The binder covered a mostly helical face of an acyl carrier protein from Nonomuraea, where exposed hydrophobic side chains lay beside acidic residues and a proline. It was a 68-residue minibinder that met this surface with its first helix and part of its second.

Target sequence: MREASASVRIELESLLGHEIASPSPDVRLFEDLALDSTSLLELLMNLEDNVGIEVDPDEISAEVFATIGSLTDYVEKCLARKTA

Starting binder: SDERQKRWLKVILELARIFLSAAKAKGGEEDREEGIEVYEELLSIAESFSKFEEFREDFEEIYKKYLN

Co-folded model of the target and the binder:
């Protein structure tokens, strides 16, 4: 849980090139942080490479990428899957 | 590996679907042009995969569905 939140923030800030001033779970990835599709793809690849998750295309939906919170929840799910 | 490539190709396809459907829902000509640009960027990345040909028709199908 805490590992997922820190990992998502680290990779997001690295991609954006700056710190997120108020990184609440309600921050929207596209509307508030101005991510685009290729940046989101790069973010997922970095999470896989740096955090070790395995992204499942069957789980990809707009809801997963709506906010920092929803993305963090997905990463936590992936991290839990690694130990199964 | 081939399995990893196919997995990422499926992820790229789903991302393309998400952004194209959002562009279509907005309905403007500028939104359509942005949707085409997003699709072309994701397609270009997908085309760099050796397994892309297995997914070419899927990419064409979502283009027709959302931008035609």
């Amino acid at each position: 849980m805490r590992e997922a939140s820190a990992s998502v923030r680290i990779e997001l800030e690295s991609l954006l090139g700056h710190e997120i001033a108020s990184p609440s779970p309600d921050v929207r990835l596209f509307e508030d942080l101005a991510l685009d599709s290729t940046s989101l793809l790069e973010l997922l690849m970095n999470l896989e490479d740096n955090v070790g998750i395995e992204v499942d295309p069957d789980e990809i939906s707009a809801e997963v990428f709506a906010t920092i919170g929803s993305l963090t929840d997905y990463v936590e799910k992936c991290l839990a899957r690694k130990t199964a | 590996s081939d399995e990893r490539q196919k997995r990422w190709l499926k992820v790229i396809l789903e991302l393309a679907r998400i952004f194209l459907s959002a562009a279509k829902a907005k309905g403007g000509e500028e939104d359509r042009e942005e949707g085409i640009e997003v699709y072309e960027e994701l397609l270009s990345i997908a085309e760099s995969f050796s397994k892309f040909e297995e997914f070419r028709e899927d990419f064409e199908e979502i283009y027709k569905k959302y931008l035609n």

Every structure and outcome here was computed, and no affinity measurement backs these predictions. Each variant was compared with the parent sequence, meaning the best design up to that point. Mutations always refer to the binder.

## Variant 1: positions 4 and 7

R4->Y and R7->L replaced two arginines on the first helix. R4 had formed a salt bridge with target D49, while R7 had paired with E48 and E54, rested against P57 and hydrogen-bonded to the V55 backbone. The variant came out behind in the prediction and was dropped. Y4 only grazed target E48, and L7 kept just P57. Removing positive charge opposite an acidic patch was the likely cost.

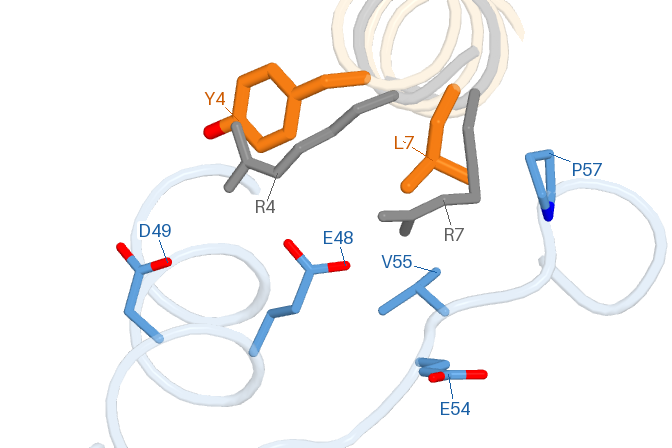
R4->Y and R7->L near target E48, D49, E54 and P57, with old side chains gray, new ones orange and target residues blue. The close-ups each come from a single predicted structure, whose polar contacts are dashed; only those that persist from model to model count as bonds in the text.

## Variant 2: positions 10 and 11

K10->F and V11->I enlarged the hydrophobic surface at two positions that had touched target P57. The calculation found little difference, so the parent sequence stayed. Both new residues still met P57 and I11 reached V55, but binder R7 lost its salt bridge to target E54. Gains and losses may have cancelled.

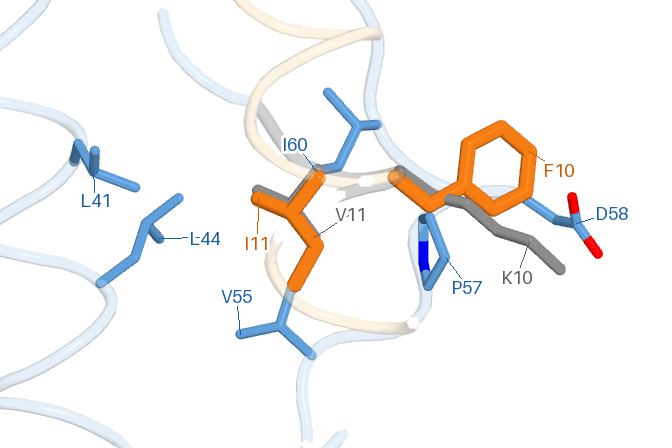
K10->F and V11->I beside target V55, P57 and I60.

## Variant 3: positions 8 and 41

W8->R came with E41->D on the second helix. W8 had lain across target L41, L44, M45, E48 and V55, hydrogen-bonding to E48, and binder E41 had touched target T38. This variant was predicted to bind more tightly and became the parent sequence.

R8 kept the contact with target M45 and formed salt bridges with E48 and D49, while D41 still met T38. Arginine can lay its aliphatic stem against methionine and offer its charged tip to carboxylates. That plausibly outweighed the lost ring, although the two mutations were not tested separately.

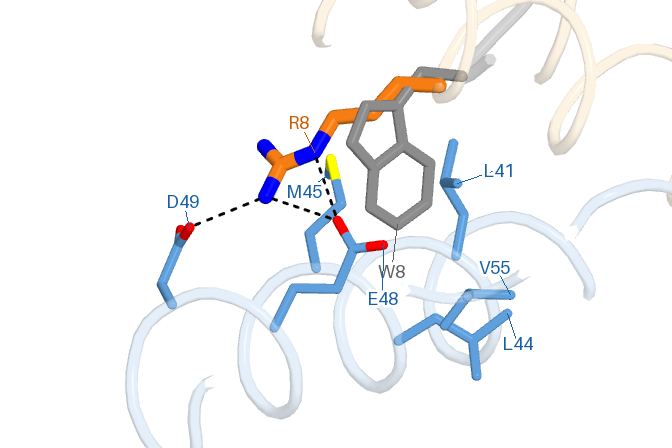
W8->R among target L41, L44, M45, E48 and D49.

## Variant 4: positions 4 and 8

R4->F and R8->W put aromatic rings where R4 had paired with target D49 and R8 had engaged M45, E48 and D49. The calculation disfavored the pair, which was not kept. W8 recovered its broad hydrophobic footprint and F4 brushed target E48, but neither could form a salt bridge, and binder R7 lost its link to target E54. Here charge pairing appeared to be worth more than extra packing.

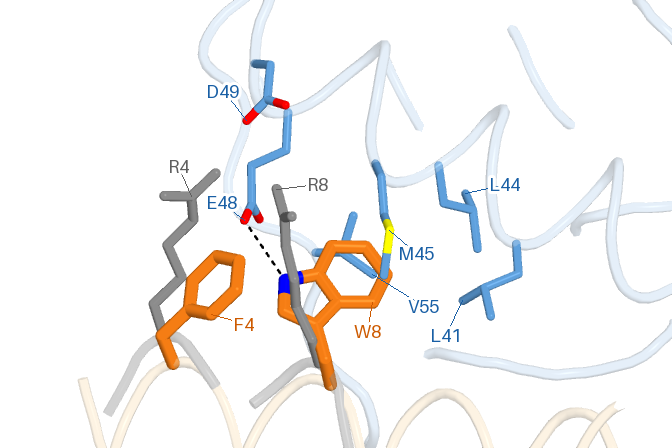
R4->F and R8->W facing target M45, E48 and D49.

## Variant 5: positions 10 and 14

K10->F was combined with E14->D. Both old residues had touched target P57, and E14 had also reached I60. The prediction was about level with the parent sequence, which was retained. F10 stayed on P57 and the shorter D14 held only I60, suggesting that these positions had some latitude.

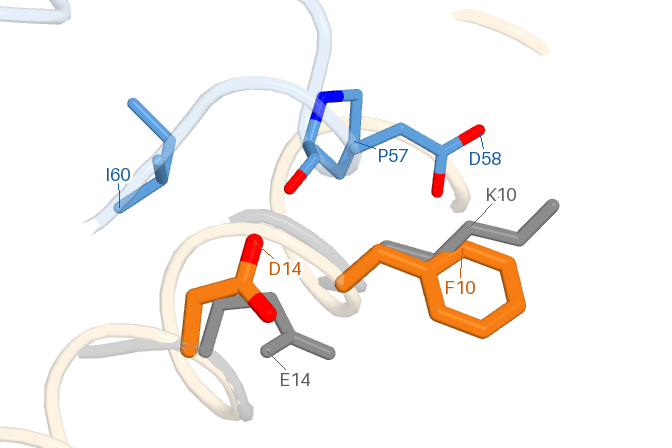
K10->F and E14->D near target P57, D58 and I60.

## Variant 6: positions 8 and 19

R8->F and F19->W altered both ends of the first helix's contact strip. R8 had engaged target M45, E48 and D49, and F19 had rested on F30, S37 and L40. The variant came out far behind in the prediction and was discarded. F8 covered target L41, L44, M45 and E48 without salt bridges, while W19 traded L40 for D36. Either lost charge or a poorly fitting larger ring could have been responsible.

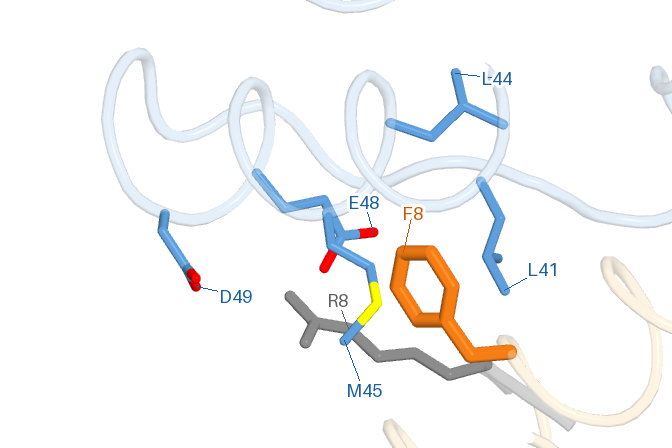
R8->F against target L41, L44, M45 and E48.

## Variant 7: positions 42 and 45

L42->E and I45->L changed the second helix, where L42 had touched target S37 and I45 had met target T38 and L41. Predicted binding was much weaker, and the parent sequence stood. The complex could not be placed reliably, so the new contacts were unknown. A carboxylate in place of a packing leucine might have been unwelcome on this acidic target, but the change at 45 could also have contributed.

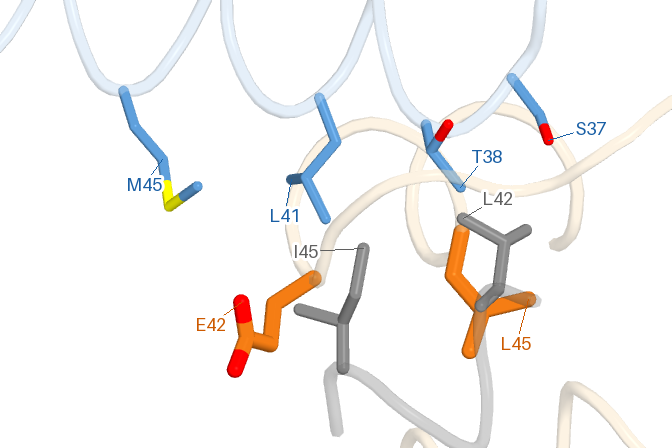
L42->E and I45->L near target S37, T38 and L41, with the variant laid onto the earlier design's pose.

## Variant 8: positions 12 and 15

I12->L and L15->K changed the middle of the interface. I12 had leaned on target L41, and L15 on L40, L41 and F65. The calculation strongly disfavored this variant, and it was set aside. No dependable binding arrangement emerged. Burying lysine's charge among hydrophobic side chains seemed the likelier problem, though I12->L was never tested alone.

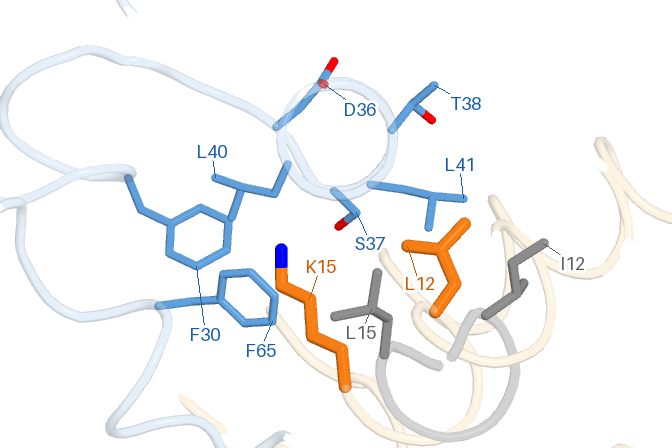
I12->L and L15->K near target L40, L41 and F65.

## Variant 9: position 18

I18->L moved the branch point of a side chain that had touched target I60, S61, A62 and F65. The variant was predicted to bind more weakly and was not adopted. L18 retained S61 and A62 but lost both large hydrophobic partners. In this parent sequence, isoleucine's shape apparently fitted better.

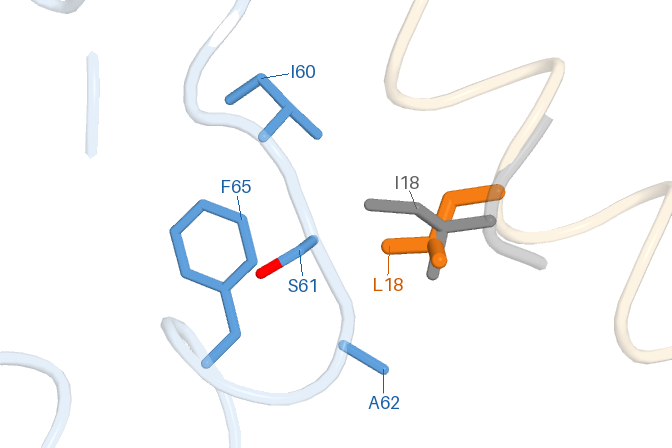
I18->L beside target I60, S61, A62 and F65.

## Variant 10: positions 4 and 8

R4->N and R8->S put small polar residues in place of the arginines that had paired with target D49 and, for R8, also engaged E48 and M45. The pair came out behind in the prediction and was dropped. Neither new residue held a consistent contact. Polarity alone seemed insufficient without arginine's reach and charge.

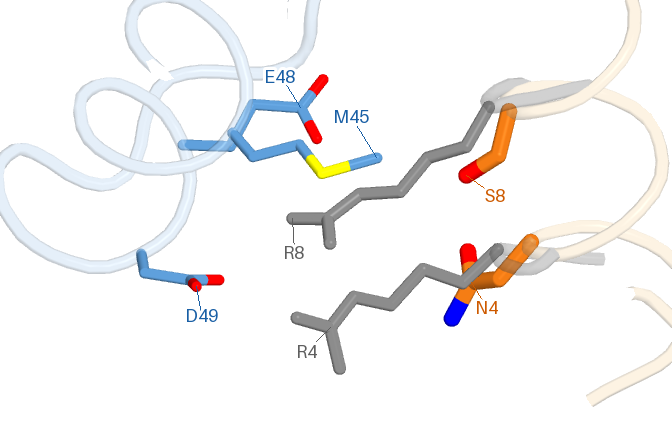
R4->N and R8->S opposite target M45, E48 and D49.

## Variant 11: positions 8 and 11

R8->L and V11->S replaced the arginine engaging target M45, E48 and D49 and the valine resting on P57. Much weaker binding was predicted, leaving the parent sequence in place. L8 kept only M45, and S11 merely skimmed P57 and I60. Losing hydrophobic contact at 11 may have compounded the loss of salt bridges at 8.

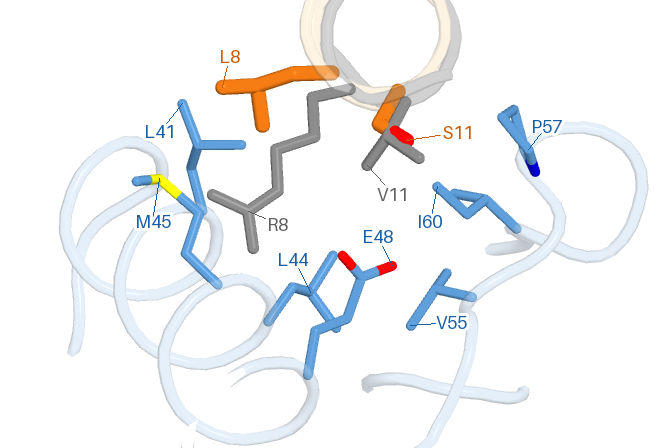
R8->L and V11->S near target M45, E48, P57 and I60.

## Variant 12: position 8

R8->Y alone changed the residue that had lain on target M45 and paired with E48 and D49. It fell far behind in the prediction and was not kept. Y8 touched M45 and hydrogen-bonded to E48 but missed D49, and binder E14 and F19 lost target P57 and L40, respectively. This was the most direct evidence for arginine here: a neutral hydroxyl on a rigid ring appeared a poor substitute.

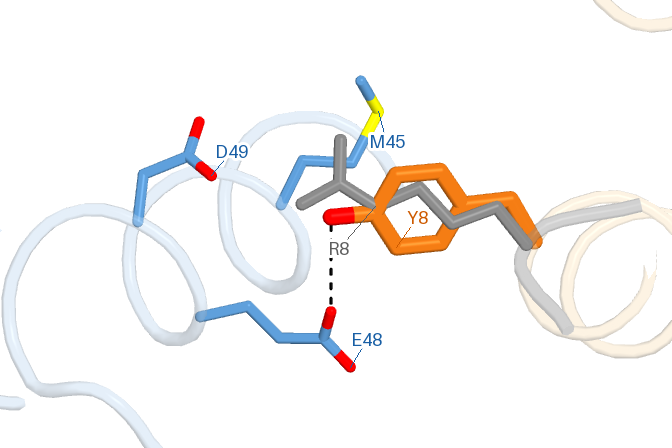
R8->Y beside target M45, E48 and D49.

## Variant 13: position 11

V11->F enlarged a side chain that had touched target P57. Predicted binding was essentially unchanged, and the parent sequence stayed. F11 spread over target L41, L44, E48, V55, P57 and I60, while binder E14 lost P57 and L15 lost F65. The ring may have gained contact at its neighbors' expense.

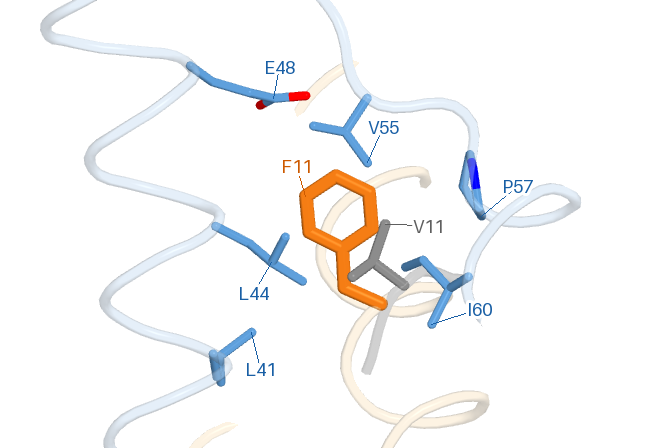
V11->F among target L41, L44, V55, P57 and I60.

## Variant 14: position 15

L15->I reshaped the residue resting on target L40, L41 and F65. The calculation favored it, and it became the parent sequence. I15 kept L40 and L41 and exchanged F65 for S37, while binder I18 lost target I60 and F19 lost L40. Branching closer to the backbone may have seated the helix better, but the contacts alone did not explain the gain.

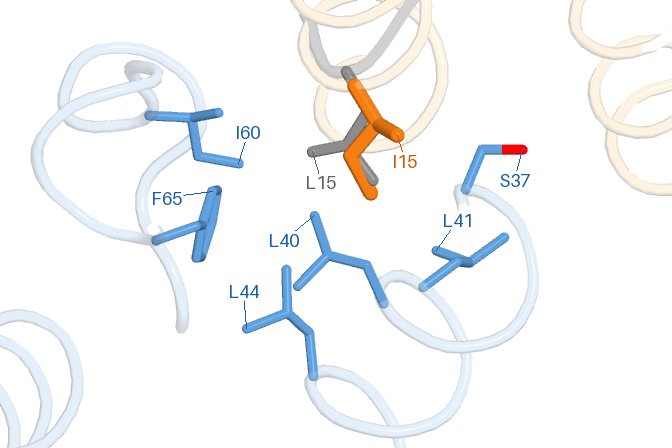
L15->I near target S37, L40, L41 and F65.

## Variant 15: positions 14 and 19

E14->L and F19->I replaced a glutamate touching target P57 and I60 and a ring touching F30, D36 and S37. The variant was heavily disfavored by the calculation and discarded. L14 kept the same partners, whereas I19 reached only S37, and binder I18 lost target F65. The missing ring was the more visible defect, though its effect was not isolated.

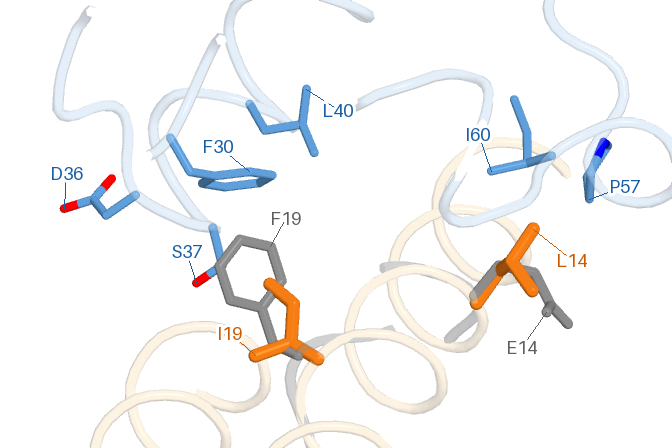
E14->L and F19->I near target F30, D36, S37, P57 and I60.

## Variant 16: position 14

E14->D shortened the side chain that had met target P57 and I60. The prediction hardly moved, so E14 was retained. D14 touched only I60, again suggesting that its contact with P57 mattered little.

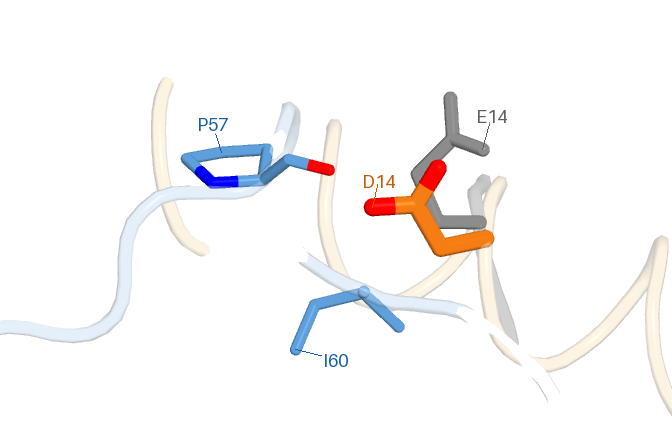
E14->D beside target P57 and I60.

## Variant 17: positions 8 and 12

R8->F and I12->F introduced rings where R8 had engaged target M45, E48 and D49 and I12 had touched L41. The variant was predicted to bind far more weakly and was dropped. F8 lay against M45 and E48, and F12 still met L41. Lost salt bridges probably contributed, even though binder R4 gained one with target E48, and the bulkier F12 found no new partner.

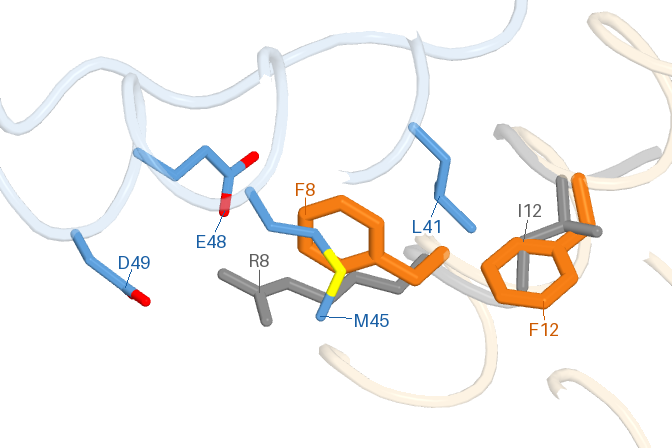
R8->F and I12->F near target L41, M45, E48 and D49.

## Variant 18: positions 8 and 18

R8->L was paired with I18->L. R8 had engaged target M45, E48 and D49, and I18 now touched S61, A62 and F65. The calculation put this variant about even with the parent sequence, which stayed. L8 scarcely reached E48, and L18 lost F65. Binder R4 picked up target E48, but it had also done so in strongly disfavored variants, so the contacts left this tolerance unexplained.

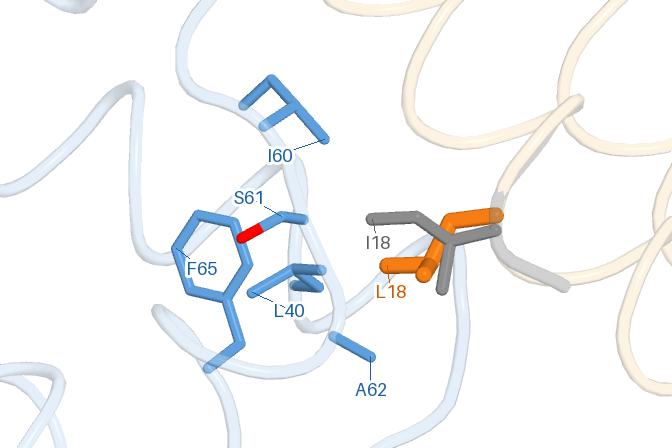
I18->L near target S61, A62 and F65.

## Variant 19: positions 8 and 42

R8->Q and L42->F changed the arginine engaging target M45, E48 and D49 and the leucine touching S37 and T38. The pair came out behind in the prediction and was not adopted. Q8 kept M45 and hydrogen-bonded to E48. F42 added target L41, but binder I15 lost target S37 and L40. Lost charge, crowding by the ring, or both could have been the cause.

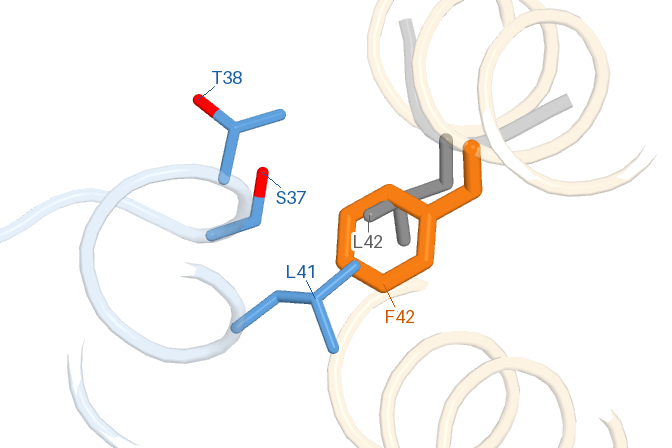
L42->F against target S37, T38 and L41.

## The resulting design

Variant 14 was the best overall, carrying W8->R, E41->D and L15->I. It came out far ahead of the starting binder in the prediction, with a confidently modelled interface.

Final binder: SDERQKRRLKVILEIARIFLSAAKAKGGEEDREEGIEVYEDLLSIAESFSKFEEFREDFEEIYKKYLN

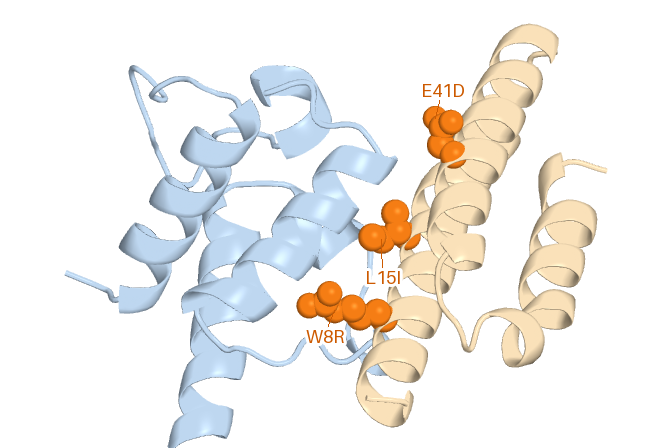
The final complex, with the target pale blue, the binder pale orange and the side chains that differ from the start shown as orange spheres.

Against this target, the predictions favored arginines at binder positions 4, 7 and 8, facing target E48, D49 and E54. The case was clearest at 8, where the side chain also lay on target M45. Neutral replacements there generally fared worse, with one leucine-containing variant as the exception.

In the center, the calculations favored hydrophobic side chains of the right shape: isoleucine at binder 15 against target S37, L40 and L41, flanked by isoleucines at 12 and 18. The best design also kept binder F19 against target F30, and binder L42 and I45 over target S37, T38 and L41. Near target P57, binder positions 10, 11 and 14 were more forgiving, provided perhaps that 11 stayed hydrophobic. The predictions argued against stripping positive charge from the end facing the acidic patch, putting charge at 15 or 42, replacing F19, or adding rings merely to touch more surface, although much of that evidence came from paired mutations.